Scientist: How does a helix settle onto a surface where acidic side chains flank a patch of nonpolar ones? That is the problem posed by our target, a BRA-2-like lectin from Percomorphaceae, possibly a single domain of it.

The target sequence: MTDELILIKENKTWEDALDHCRGHHHDLVTITNMDDQKRVQEEAKEASTGYVWMGLSYACTLDLWFWVSDEVVSYQNWALGGAMDDCDMSGAMETGGNHQWFKRNDAEKFNFICSKKKISHSP

The starting 85-residue minibinder: NNESPEELRIRQRKMKKELSNMIRLLKIFVDKGLASPDFLQELVKIIDAMMKDAEEAGALEDEEELKALYEEYKQRVAQIVKENQ

Predicted complex (target, then binder):
Amino acid sequence: MTDELILIKENKTWEDALDHCRGHHHDLVTITNMDDQKRVQEEAKEASTGYVWMGLSYACTLDLWFWVSDEVVSYQNWALGGAMDDCDMSGAMETGGNHQWFKRNDAEKFNFICSKKKISHSP
Amino acid sequence: NNESPEELRIRQRKMKKELSNMIRLLKIFVDKGLASPDFLQELVKIIDAMMKDAEEAGALEDEEELKALYEEYKQRVAQIVKENQ
Repeated sequence: MTDELILIKENKTWEDALDHCRGHHHDLVTITNMDDQKRVQEEAKEASTGYVWMGLSYACTLDLWFWVSDEVVSYQNWALGGAMDDCDMSGAMETGGNHQWFKRNDAEKFNFICSKKKISHSP
Repeated sequence: NNESPEELRIRQRKMKKELSNMIRLLKIFVDKGLASPDFLQELVKIIDAMMKDAEEAGALEDEEELKALYEEYKQRVAQIVKENQ
């Protein structure tokens, strides 16, 4: 089952985008498989910025990328030859082209996608 | 110190983000069983030092939920270590 995706056409830093999602909907979007990727990239096509923020963050001290939803990063769609890892980086999706993931500075302002959990019959 | 109020806020936000990331990673490792007791102990030492630095910089005002989350998982690590001795 998939969460409801909501594109927010406001230009915010990664931290402000996260705060917005958590204050209004749920969380910045997580992508754990190809079906997630396809759903999120369809939403990203409607963005007004060249990238959209995702819930992908870099833990500089451990040199690890992780989802703020507490999901393990296993499925990946990083663009080849992207920016080097840096302590101020978060993950963004290109809104055109192949909709690959790029490491972007947290201070850049982009549209973003929140994920709102649908009501389900979870155990 | 020549740090402006805005430079201080930026440094505080960066410290808080990294600390939050580390605490959430600790949570993931504990909840999913993805790390050895020795690794978890080392991670707690690192986070303790980061907590001290962030407190001294004034970066943890109004972060009672983050502090509580960390204390919960710090206790869980201590129990894991005890059970594996």

Colleague: Every structure and binding outcome here comes from computation, not experiment. The binder's first helix makes most of the contacts. Its K14 and K17 pair with target D88 and D106, its E18 and N21 hydrogen-bond to the target's backbone, and its M22 and L25 cover a patch that includes target L62, L64 and F66.

Scientist: How would binding shift if the binder took on M22F+R24G?

Colleague: It would likely weaken greatly, so the start remains the working design. Binder M22 rests on target T61 and L62, while R24 pairs with target D70. A rigid ring may fit poorly, and glycine can loosen a helix, but the mutant has no reliable pose to check.

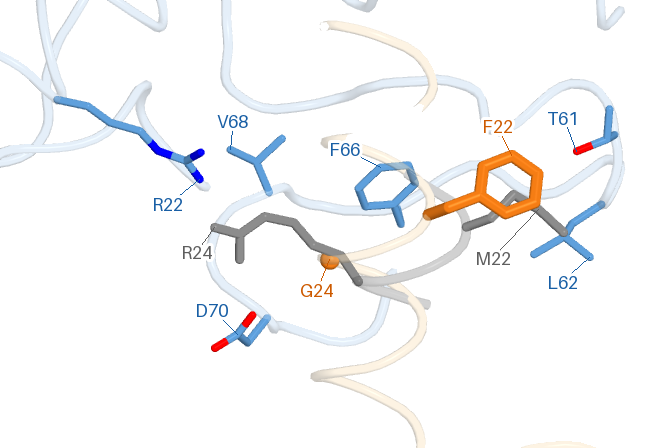
Binder edits M22F+R24G near target T61, L62 and D70, with old side chains gray, new ones orange and target residues blue. The close-ups each come from a single predicted structure, whose polar contacts are dashed; some don't hold up in repeat predictions, and the text doesn't count them.

Scientist: Any binding penalty from K17Y+R24A+L25Y?

Colleague: Yes, a large predicted penalty. The edits remove the charges that pair with target D106 and D70, and put a bigger, more polar group where binder L25 meets target A59, L64 and F66. Any of these could matter, and the new contacts are uncertain.

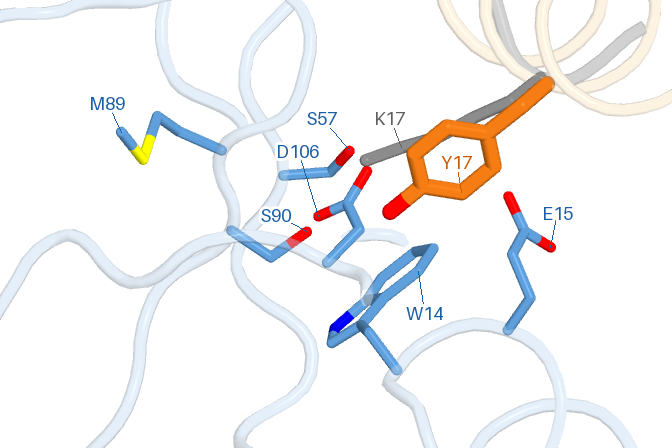
Binder K17Y, overlaid on the earlier pose, near target W14, S90 and D106.

Scientist: Would K14N+L34I hurt the binder's grip?

Colleague: Yes, it is expected to weaken binding. K14's salt bridge to target D88 gives way to a glancing touch from neutral asparagine, and binder position 34 loses its faint contact with target V72. The lost charge pair seems the likelier cause, though the edits aren't separated.

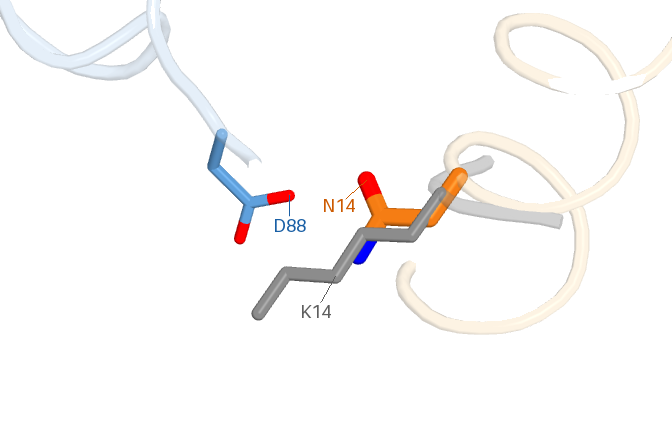
Binder K14N beside target D88.

Scientist: Assess whether E18T+M22N damages binding.

Colleague: It does; modelled binding suffers badly, with no dependable placement. Binder E18 hydrogen-bonds to the backbone of target C60 and T61, which threonine may be too short to reach. Asparagine also replaces methionine's nonpolar surface beside target L62.

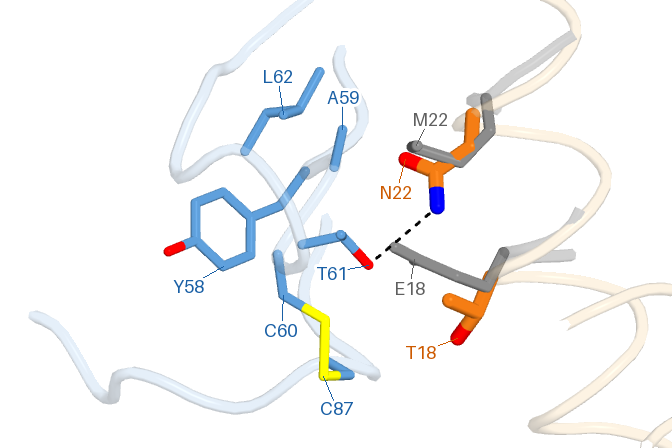
Binder E18T+M22N near target C60, T61 and L62.

Scientist: Would swapping the working design for R13H+N21F+I28H improve our hit?

Colleague: No, it's a major predicted setback, and the pose is unresolved. Binder N21 hydrogen-bonds to target S57 and the Y58 backbone, which a phenyl ring cannot do. The mutant also replaces R13, paired with target D16, and I28, resting on target D70, so the blame may be shared.

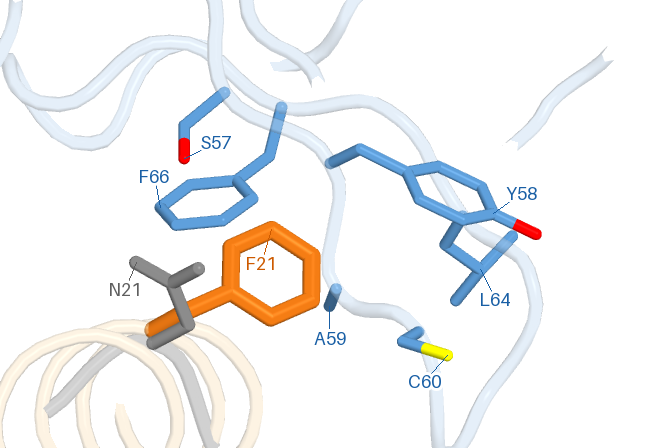
Binder N21F, overlaid on the earlier pose, near target S57, Y58 and F66.

Scientist: How would binding respond to K17L+L43V+M50R?

Colleague: It would probably fall sharply. Leucine cannot reproduce K17's salt bridge with target D106 or its hydrogen bond to target S90. On the binder's second helix, L43 touches target L62 and M50 grazes target T61. Where their replacements sit is unclear.

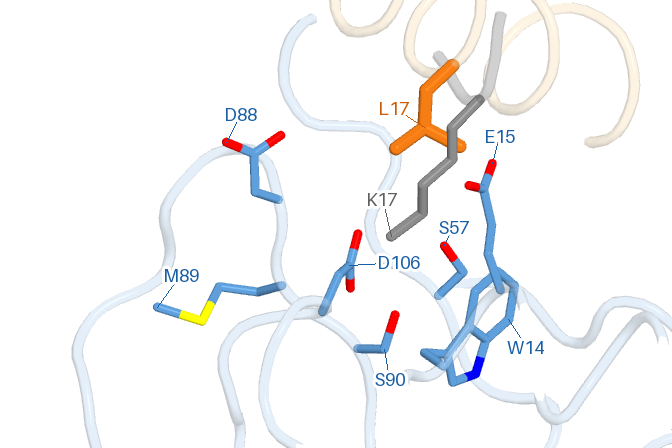
Binder K17L near target W14, S90 and D106.

Scientist: Any penalty from R13Y+Y70F?

Colleague: None; it's a predicted bonus, and this becomes the working design. Binder position 13 trades a salt bridge with target D16 for packing and a hydrogen bond on target D106. Binder E18 gains contact with target A59, while K17 and L43 ease off target E15 and L62. Binder position 70 has no steady contact either way, so Y13 is the plausible contributor, though not an isolated one.

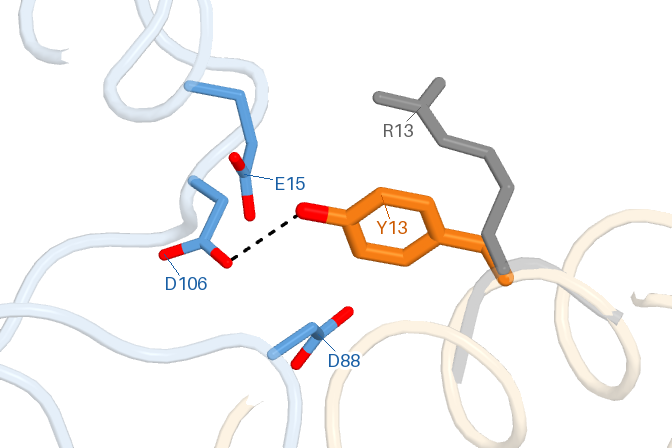
Binder R13Y near target E15, D88 and D106, with the old binder overlaid on the new pose.

Scientist: Would M22R+R24Y+L43W hurt the grip?

Colleague: Yes, predicted binding is much weaker. Yet binder Y24 lies against target L18, F66 and V68, W43 meets target L62, and the new arginine hydrogen-bonds to target T61. Against that, binder E18 loses its packing on target A59 and C60, and binder E63 nears the like-charged target E15. The added bulk may disturb how the helix sits.

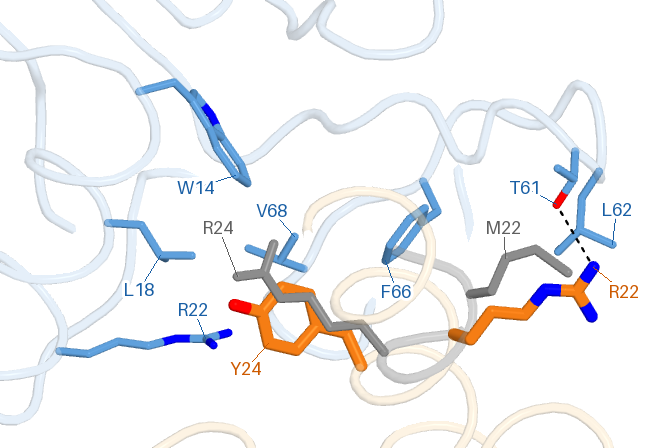
Binder M22R+R24Y near target L18, T61, L62 and F66.

Scientist: Assess whether Q12R+Y13Q damages binding.

Colleague: It does; computed binding suffers. Glutamine keeps neither Y13's hydrogen bond nor its packing on target D106, and binder position 12 stays out of steady contact. That supports a role for the tyrosine without proving it.

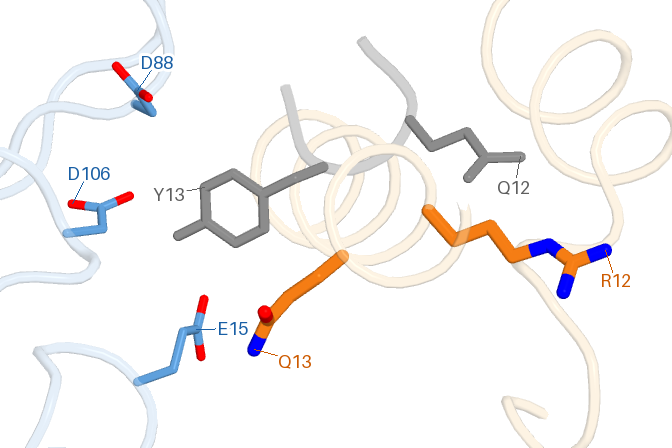
Binder Q12R+Y13Q with target E15, D88 and D106.

Scientist: Would moving to N21T+L25Q+K32R improve our hit?

Colleague: No, expect a severe setback, with no trustworthy pose. Threonine may miss N21's hydrogen bonds to target S57 and Y58, and glutamine brings a polar amide to target L64 and F66. Binder K32 only brushes target D70 and E71 beforehand.

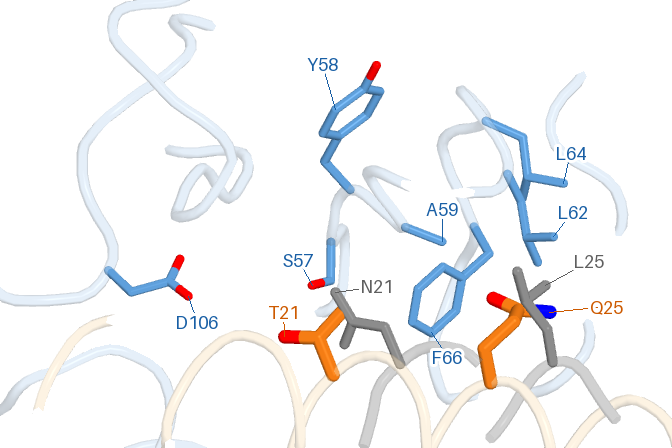
Binder N21T+L25Q near target S57, Y58, L64 and F66.

Scientist: How would binding shift with M22R+D31L+K32R?

Colleague: It would likely weaken a great deal. Removing binder D31 should ease repulsion from target D70, but M22R puts a charge beside the nonpolar target L62. Both mutants carrying M22R fare poorly, though always with other edits, and this one yields no clear arrangement.

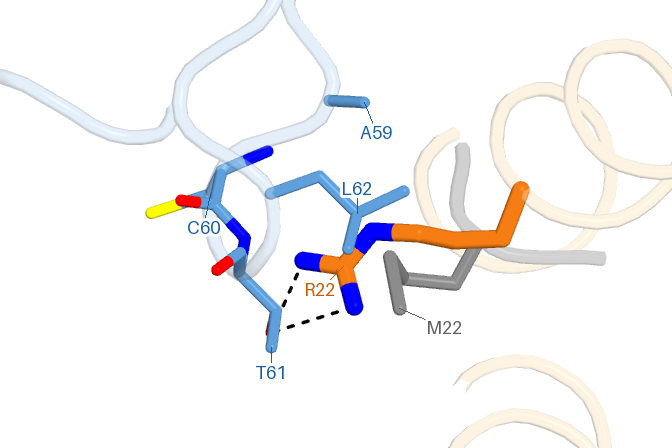
Binder M22R near target T61 and L62.

Scientist: Any binding penalty from K14N+K17S+M50Y?

Colleague: Yes, a heavy one is predicted. Binder K14 lies against target D88, K17 reaches target W14, S90 and D106, and M50 skims target T61. Short neutral replacements for both lysines probably sacrifice reach and attraction, although the mutant can't be placed with confidence.

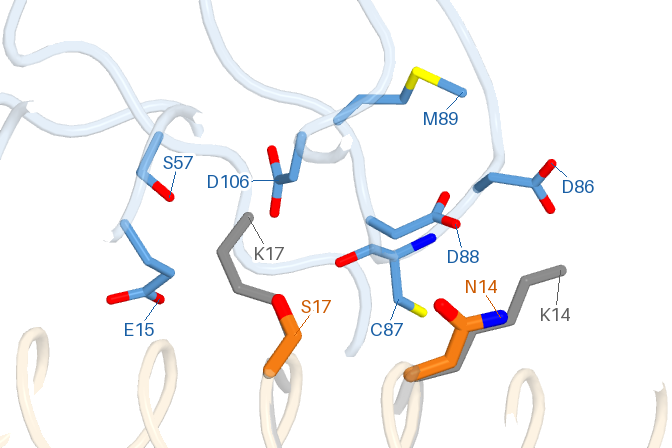
Binder K14N+K17S, overlaid on the earlier pose, near target D88 and D106.

Scientist: Would L25F+D31E+L34V hurt the grip?

Colleague: Yes, it should weaken greatly. Phenylalanine may crowd the spot L25 fills against target A59, L64 and F66. D31E keeps a negative charge where target D70 is close, and L34 has only a marginal contact to lose. With no settled pose, crowding remains a guess.

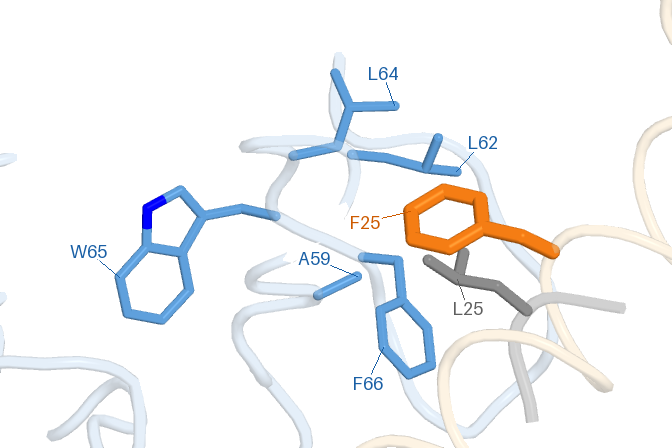
Binder L25F near target A59, L64 and F66.

Scientist: Assess whether K17R+E18N+D31N damages binding.

Colleague: It doesn't; predicted binding improves, and all three edits join the working design. Binder R17 keeps the contacts with target W14, S90 and D106 and adds a hydrogen bond to target S57. N18 still hydrogen-bonds to target T61 and now touches target C87, while N31 ends the repulsion from target D70. Binder Y13 also reaches target E15, and K14 meets target D86 and C87. Shedding two negative charges plausibly suits this acidic surface.

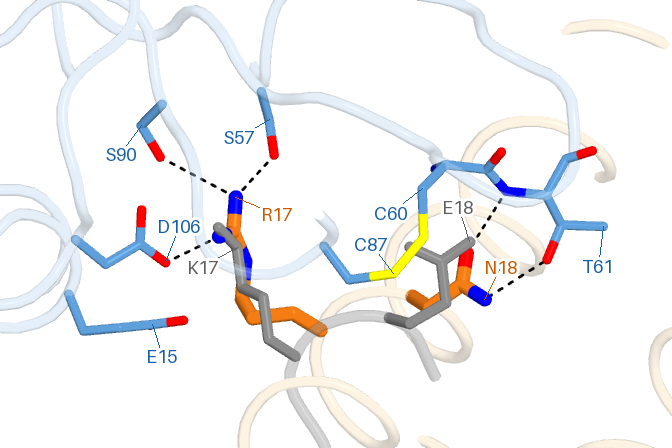
Binder K17R+E18N near target S57, T61, C87 and D106.

Scientist: Would swapping the working design for K16R+L25V+E61P improve our hit?

Colleague: Yes, a predicted improvement, so these carry forward too. Binder R16 forms a salt bridge with target E15, where lysine has no steady partner. V25 gives up target A59 but keeps L64 and F66, while binder F29 and L43 settle onto target L64 and L62, perhaps helped by valine's smaller size. Binder P61 sits in a loop, and contacts don't explain any part it plays.

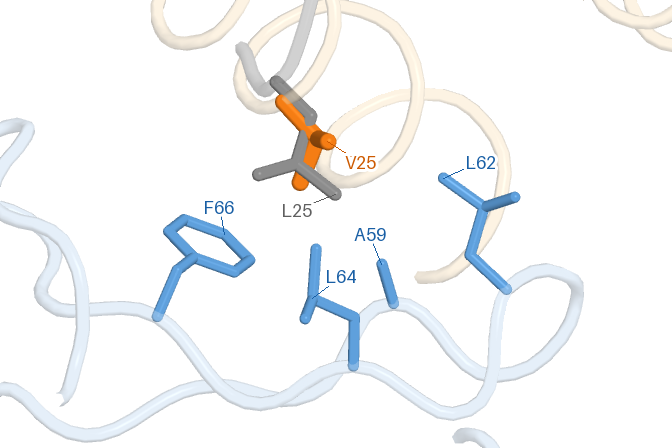
Binder L25V near target A59, L64 and F66.

Scientist: How would binding shift if the binder took on K14H+N18T+M22A?

Colleague: It would likely drop steeply, so the working design stays. Binder H14 touches target D88 but loses the salt bridge to D86. T18 loses the hydrogen bonds to target C60 and T61, and A22 scarcely reaches target L62. Binder Y13 also sheds contacts, and R17's new hydrogen bonds to the target's backbone apparently don't compensate.

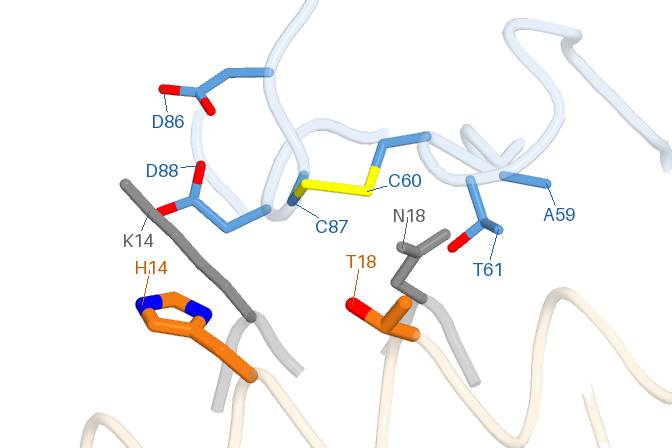
Binder K14H+N18T near target C60, T61, D86 and D88.

Scientist: Which design comes out best overall?

Colleague: The one carrying R13Y+K16R+K17R+E18N+L25V+D31N+E61P+Y70F. It has a confidently modelled interface and is predicted to bind far better than the start.

Its sequence: NNESPEELRIRQYKMRRNLSNMIRVLKIFVNKGLASPDFLQELVKIIDAMMKDAEEAGALPDEEELKALFEEYKQRVAQIVKENQ

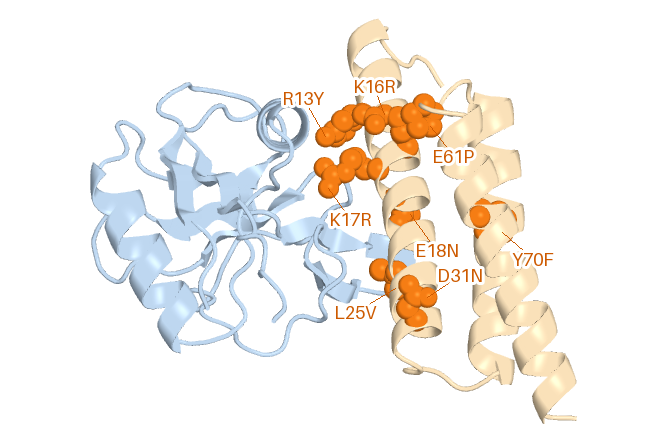
The whole final complex, with the target pale blue, the binder pale orange and side chains that differ from the start as orange spheres.

Scientist: What does this target want from a binder?

Colleague: The predictions favor a helix that meets the acidic residues with long positive side chains: binder K14 for target D86, R16 for target E15, and R17 for target E15 and D106. Beside them, Y13 offers both a ring for packing and a hydroxyl for hydrogen bonds. In the middle, they favor asparagines at binder positions 18 and 21, whose amides reach the target's backbone. Next come moderately sized nonpolar residues, M22, V25 and I28, which cover target L62, L64 and F66 with help from binder F29 and L43. At the far end, binder K27 and K32 pair with target D70 and E71, alongside a neutral position 31.

Since every mutant combines edits, the cautions are inferences. The predictions argue against removing the binder's charge at 14 or 17, putting threonine at 18, replacing N21 or M22, and placing aromatic or polar side chains at 25.